Shaping a nanobody against a FixJ family response regulator

The nanobody covers a mixed surface on its target, a bacterial FixJ family two-component response regulator. Exposed strands lie between a helix rich in charged side chains and a loop bearing hydrophobic ones, with acidic residues close by. All structures and binding outcomes here come from prediction, and none has been measured.

Target sequence: MPARSYVAVIDDDESMCRSLSRLLQSAGLHPVAYLSAEDFLDDRLRVDFDCLLVDVQLGGMSGLELHRRLAACQVRTPFIYITAHDDPQVRTEAIAAGCAAFFRKTDAGVDILAAIHQAIERQH

Starting nanobody: QVQLVESGGGLVQAGGSLRLSCAASGFELVNGYVAWYRQAPGKEREWVAAIFTFGDITKYADSVKGRFTISRDNAKNTVYLQMNSLKPEDTAVYYCYVKDLRRYWGQGTQVTVSA

This is the structural model for those sequences.
Amino acid sequence: MPARSYVAVIDDDESMCRSLSRLLQSAGLHPVAYLSAEDFLDDRLRVDFDCLLVDVQLGGMSGLELHRRLAACQVRTPFIYITAHDDPQVRTEAIAAGCAAFFRKTDAGVDILAAIHQAIERQH
Amino acid sequence: QVQLVESGGGLVQAGGSLRLSCAASGFELVNGYVAWYRQAPGKEREWVAAIFTFGDITKYADSVKGRFTISRDNAKNTVYLQMNSLKPEDTAVYYCYVKDLRRYWGQGTQVTVSA
């Protein structure tokens, strides 16, 4: 595992961003959090992220739309979705978009971390 | 409640040096990055330098590479911009910018470089 793996956290819930960031930091990962997809896209100083952890339902542009835009620009960074609402249609669309994993916000942090590590390893 | 306090600006002759400081209060820098921007009269605000909260990645605009160095002191929750070999073109108001979950701007500090 790279010692400097950066993970973007994109969620419009500030408390969730802080919680996920603490989880990532506990595993030696380097989180950068964004409160919207637009905030992520507008950040001209973004590092090259090794993985994105994205809420499907955001207040503006959705996580699925963000994924599609990045894919259209040939960004191959692994997308892991996390959502409060396990909608079968949303899950189907996330899988069709090629997500590395799909989690509920209530899923165990250890499982989320394992998926992140696996996704990063597959890219290298 | 987040506050950013810039200091260290002033008047200096070309070829001189200044060190700007940006002290953060109301939060600890644990996610994201700190950057310096500057705005000269009649120009758009432009990015100068950035340092990520872990200190392992720094970035510089081409116009300042080799002359400016960004650094941080975690114990003081402060970021520095060391500006060497200053030119009149560096004259601007320098703003500290923090990206955590939200975007925060300082009030700015004036740097004036005389010929």

Residues are numbered sequentially along each chain, not by an antibody scheme. At the start, the binder's CDR3 loop reaches target E14, R18 and D39, its CDR2 lies over target Y6, H30 and V47, and its Y33 and W47 meet target L45. Every swap is in the binder, and each mutant is built on and compared with the working design, the best so far.

1. Problem: Will the target be bound less tightly after R103T? Solution: Yes, less tightly, by prediction. In CDR3, R103 forms a salt bridge with target D39. The short, neutral threonine finds no lasting partner, so the lost charge pair probably explains the decline. Arginine stays.

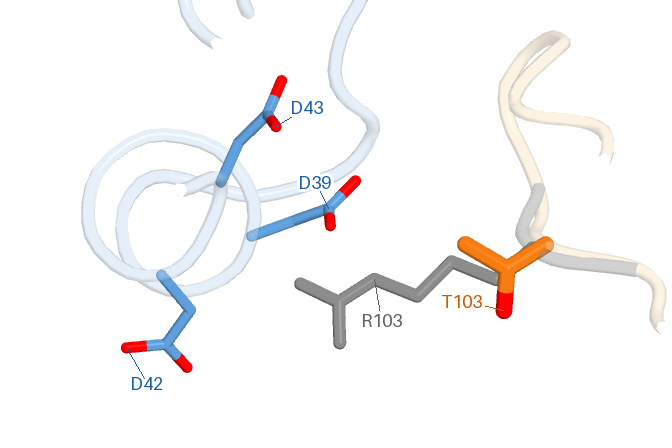
R103T is shown near target D39, D42 and D43, with the old side chain gray, the new one orange and target residues blue. The close-ups each come from a single predicted structure, whose polar contacts are dashed; the text counts only contacts that most of the models share.

2. Problem: How does N31F/D100Y/L101V fare against the target? Solution: It is predicted to fare better and becomes the working design. In CDR1, N31 only grazes the target, whereas F31 rests against target S21 and P31. In CDR3, Y100 gains packing and a hydrogen bond with target R18, while V101 keeps the leucine's contacts except target A33. Filling loose space may help, but no single swap can take the credit.

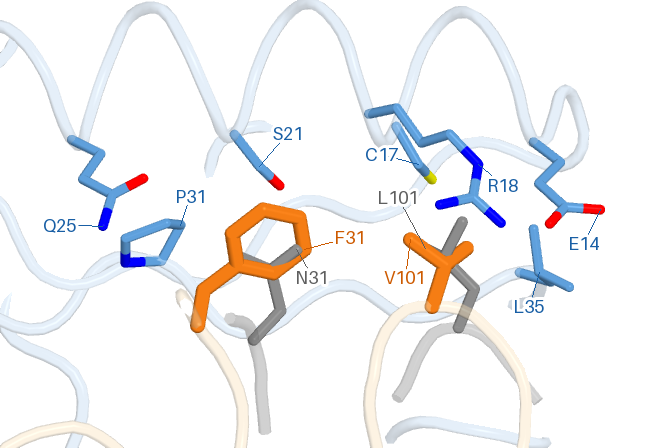
L101V and N31F are shown with target E14, C17, R18, S21 and P31.

3. Problem: What is the call on A35M/F52Y/R103H: keep, cut or indifferent? Solution: Cut; predicted binding worsens greatly. Beforehand, binder A35 brushes target L45, F52 lies against target Y6 and V47, and R103 pairs with target D39. Histidine, mostly neutral, would probably weaken that pair. However, the mutant cannot be placed reliably on the target, so the cause remains open.

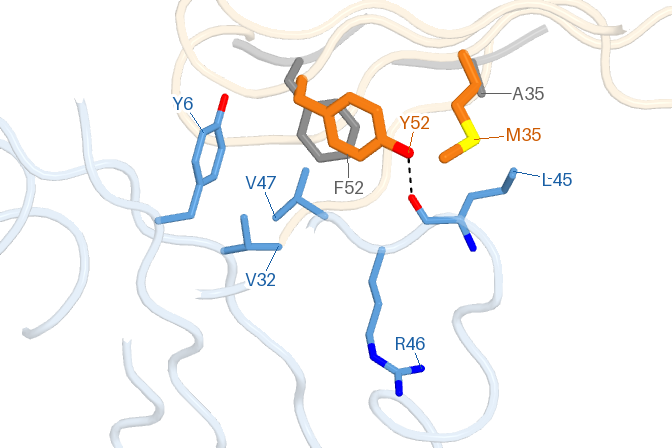
F52Y and A35M are shown with target Y6, L45 and V47.

4. Problem: Is Y100A a help, a hindrance or neither? Solution: A help to predicted binding, and it carries forward. The tyrosine's packing and hydrogen bond with target R18 vanish, and alanine merely skims target A33. Other contacts go too, including the salt bridge from binder K99 to target D39. These losses do not explain the gain, though they suggest that position 100 need not engage R18.

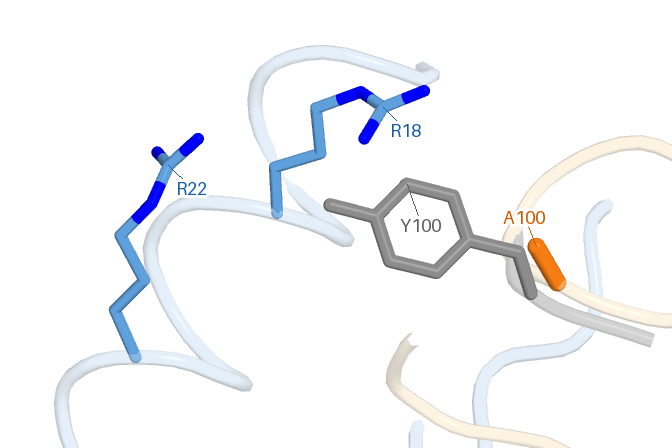
Y100A is shown with target R18 and R22.

5. Problem: What does F54L do to affinity? Solution: Computed affinity decreases, so phenylalanine stays. From CDR2, its ring spans target Q25, H30 and P31, while leucine reaches only H30. Contacts gained elsewhere do not compensate, suggesting that this patch suits a broad, flat side chain.

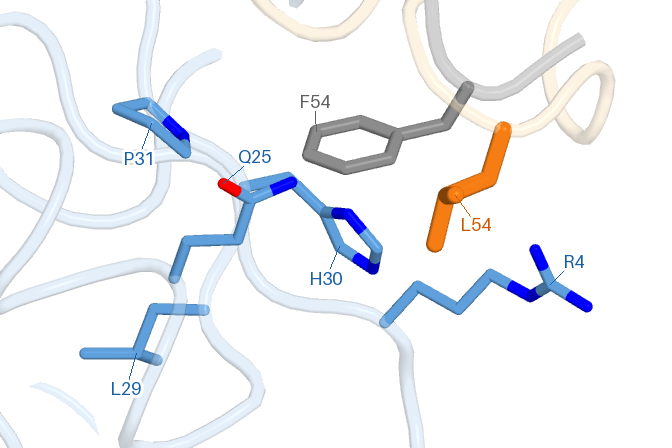
F54L is shown with target Q25, H30 and P31.

6. Problem: Would D56G/K99L/A100D be expected to raise or lower binding? Solution: Lower it, most likely, so the mutant is dropped. In CDR2, glycine gives up the hydrogen bond from D56 to target Y6. L99 still touches target Y34 but loses the lysine's hydrogen bond to the backbone of target A33. D100 gains a salt bridge with target R18, a reminder that a new charge pair does not guarantee a net gain. The three effects cannot be separated here.

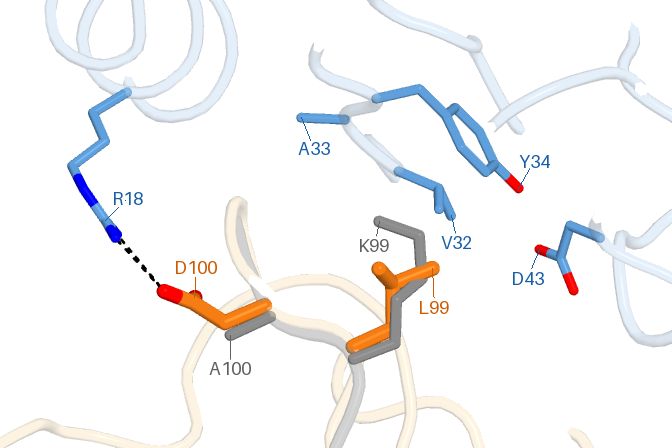
K99L and A100D are shown with target R18, A33 and Y34.

7. Problem: Will the target be held less tightly after F31G? Solution: Yes, the modelled hold is weaker, and F31 stays. It sits against target S21, R22 and P31, and its backbone hydrogen-bonds to that of target A33. Glycine leaves only glancing contact. The ring probably supplies useful packing, and glycine's flexibility may also unsettle the backbone pairing.

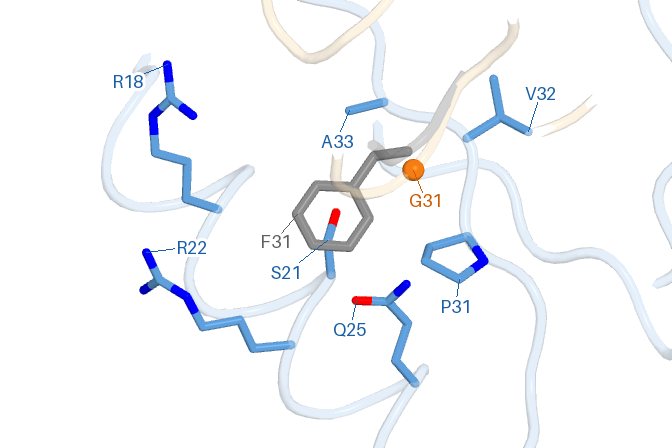
F31G is shown with target S21, R22, P31 and A33.

8. Problem: How does F54V/D56F/V101N fare compared with the working design? Solution: Far worse in the prediction, and it is discarded. No dependable bound structure emerges. The swaps shrink the ring covering target Q25, H30 and P31, remove the hydrogen-bond partner of target Y6, and put a polar amide where valine meets target E14, R18 and L35. Any of these could contribute.

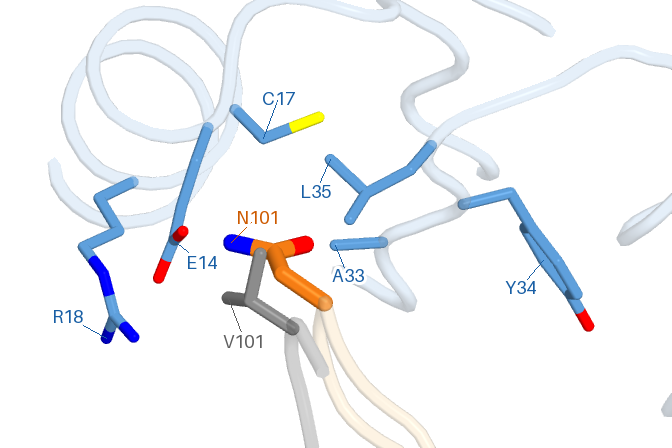
V101N, laid onto the working design's pose, is shown with target E14, R18 and L35.

9. Problem: Keep, cut or indifferent for F31I/D56L/R103Y? Solution: Cut; modelled binding falls sharply. I31 retains only a faint touch on target S21, without the backbone bond to target A33. L56 trades a hydrogen bond with target Y6 for contact with target H30, and Y103 loses the salt bridge to target D39. Earlier single swaps make positions 31 and 103 plausible contributors.

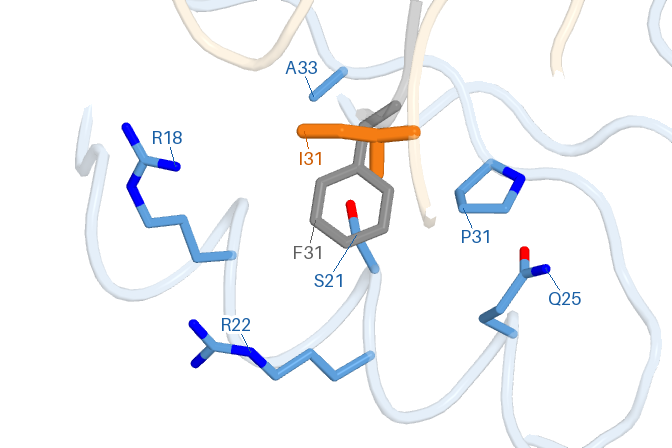
F31I is shown with target S21, R22, P31 and A33.

10. Problem: What is the verdict on V101T: help, hindrance or neither? Solution: A large hindrance to predicted binding, so it is rejected. Threonine keeps the valine's contacts with target E14 and L35 but loses target R18. The two side chains are similar in shape, with a hydroxyl replacing a methyl, so polarity is the likely problem. Even charged target residues have carbon-rich stems that can favor a hydrophobic neighbor.

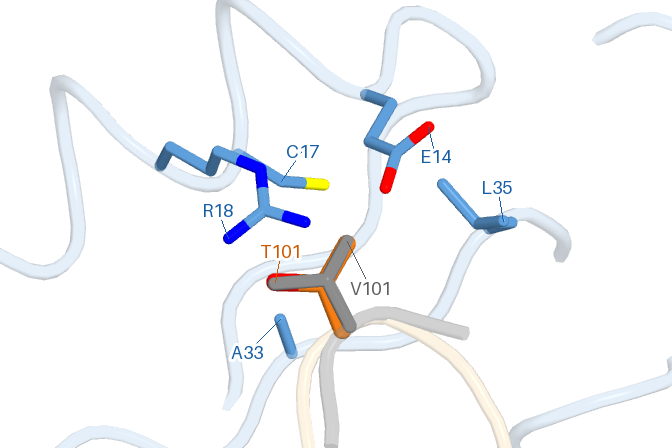
V101T is shown with target E14, C17, R18 and L35.

11. Problem: How does F52Y/K99L/V101I affect affinity? Solution: Predicted affinity increases, and all three swaps enter the working design. In CDR2, Y52 keeps target V47, adds target V32 and hydrogen-bonds to the backbone of target L45, a natural use for its new hydroxyl. L99 stays against target Y34 while giving up the bond to target A33. The larger I101 adds target C17 to the valine's contacts. Better filling of the surface is a reasonable explanation, but the gain belongs to the set.

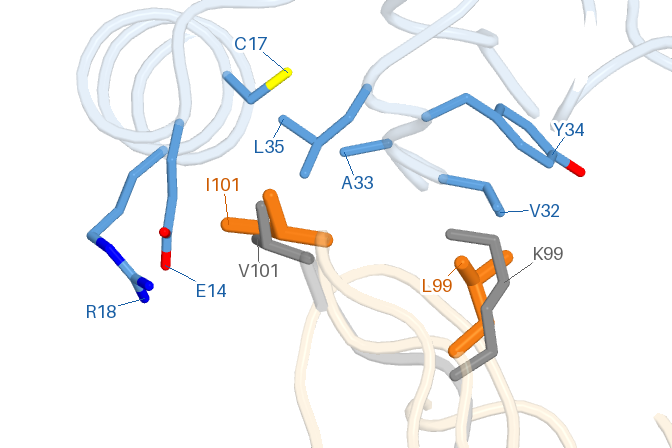
V101I and K99L are shown with target C17, R18, Y34 and L35.

12. Problem: Should Y52T/D56Y/R103Y raise or lower binding? Solution: It is expected to lower binding greatly, and is set aside. The replaced residues supply hydrogen bonds to target L45 and Y6 and the salt bridge to target D39. Disturbing them together may be too much, although the mutant's placement is too uncertain to reveal its contacts.

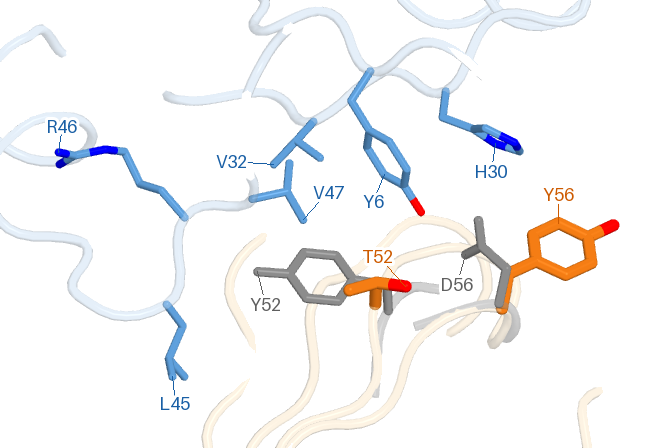
Y52T and D56Y, laid onto the working design's pose, are shown with target Y6, V32, L45 and V47.

13. Problem: Will the target be bound less tightly after Y33F/Y52D/F54N? Solution: Yes, far less tightly by prediction, so the working design stands. The complex cannot be modelled with confidence. In CDR1, phenylalanine lacks the hydroxyl with which Y33 can bond to target D43, while the other swaps replace two CDR2 rings with small polar groups. Lost aromatic packing is one plausible cause.

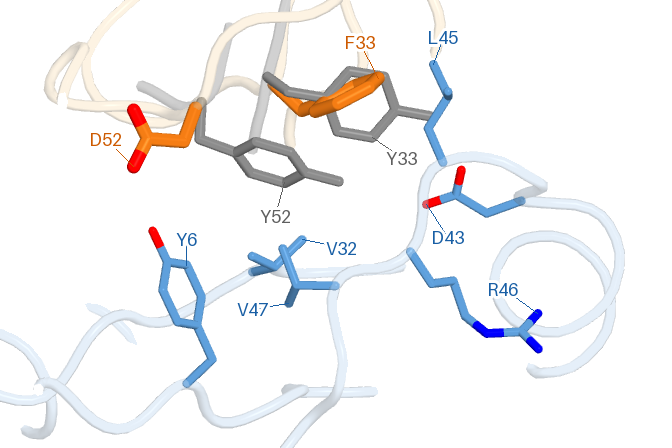
Y33F and Y52D, laid onto the working design's pose, are shown with target V32, D43, L45 and V47.

14. Problem: How does F54D fare? Solution: Worse, as computed, and F54 remains. Aspartate just grazes target H30, where the ring covers target Q25, H30 and P31. Binder F31 also loses its backbone bond to target A33. As with leucine, a smaller side chain seems unable to cover this patch.

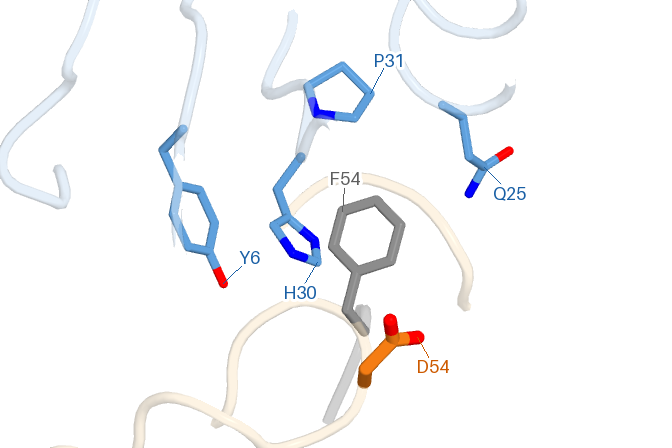
F54D is shown with target Y6, Q25, H30 and P31.

15. Problem: What is the call on Y52L/F54Y/L99V: keep, cut or indifferent? Solution: Cut; predicted binding worsens. L52 touches target Y6 and V47 but loses target V32 and the bond to target L45. Y54 gains a hydrogen bond to the backbone of target P31 while losing target Q25, and V99 no longer reaches target Y34. The losses may outweigh the gains, but Y54 cannot be judged on its own.

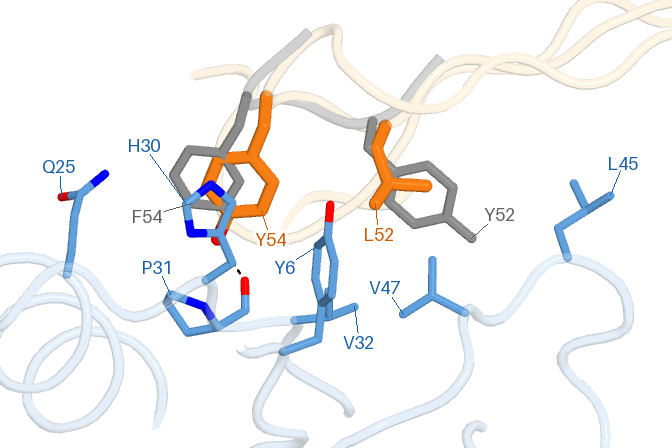
F54Y and Y52L are shown with target Y6, H30, P31 and V47.

16. Problem: Is F31L/Y33V/I101F a help, a hindrance or neither? Solution: A major hindrance in the model, and it is not kept. No trustworthy arrangement of the two proteins is found. CDR1 loses the rings that meet the target's helix around S21 and its loop around L45, and F101 may crowd the space beside target C17. Both explanations remain conjecture.

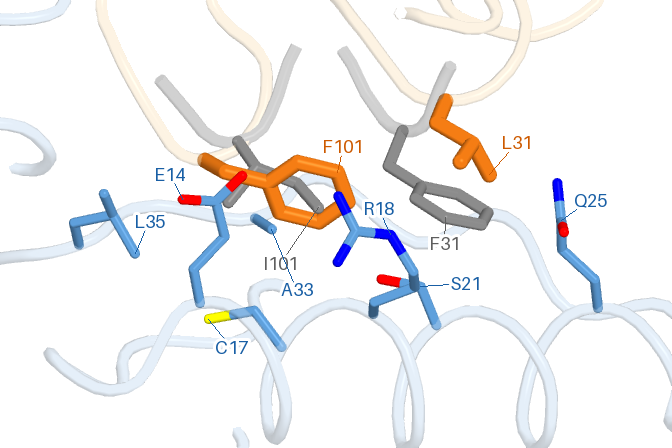
I101F and F31L are shown with target C17, R18, S21 and L35.

17. Problem: What is the effect of G32K/A50M/D56N on affinity? Solution: Computed affinity decreases steeply, and the mutant is dropped. Binder G32 sits lightly against target P31 and V32, and binder A50 against target L45, so long replacements may not fit. N56 could also alter the hydrogen bond to target Y6. Without a reliable model of the complex, these possibilities cannot be told apart.

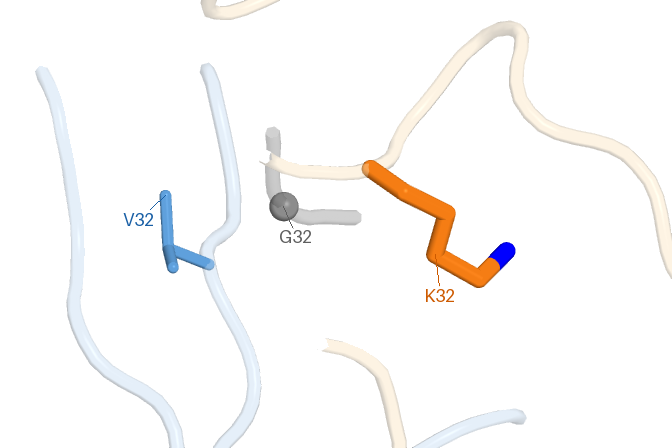
G32K, laid onto the working design's pose, is shown with target V32.

The best design overall is mutant 11, which carries N31F/F52Y/K99L/D100A/L101I relative to the start. It is predicted to bind far better than the starting nanobody, and its interface is modelled with confidence.

Final nanobody: QVQLVESGGGLVQAGGSLRLSCAASGFELVFGYVAWYRQAPGKEREWVAAIYTFGDITKYADSVKGRFTISRDNAKNTVYLQMNSLKPEDTAVYYCYVLAIRRYWGQGTQVTVSA

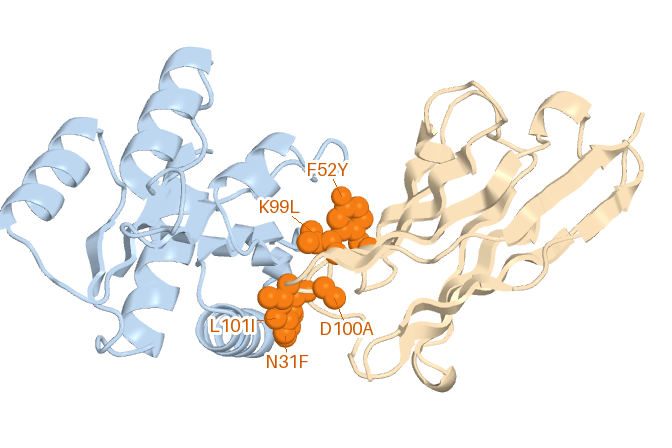
The whole final complex is shown with the target pale blue, the binder pale orange and side chains that differ from the start as orange spheres.

The predictions favor a binder that lays aromatic rings across this surface. Single swaps support F31, against the target's helix and P31, and F54, over target Q25, H30 and P31. They also support a hydrophobic side chain at 101, isoleucine in the best design, and arginine at 103 to pair with target D39. At 100, alanine is preferred to tyrosine despite touching less.

Other preferences rest on modelled contacts and combined swaps. Binder Y33, W47, Y52 and K59 hold the target loop from D43 to V47, binder D56 and I57 meet target Y6, L99 lies against target Y34, and R102 pairs with target E14. The predictions disfavor shrinking the rings at 31 and 54, making 101 polar or removing the charge at 103. Every mutant that replaces D56 also loses ground, though always alongside other swaps, so keeping it is the cautious choice.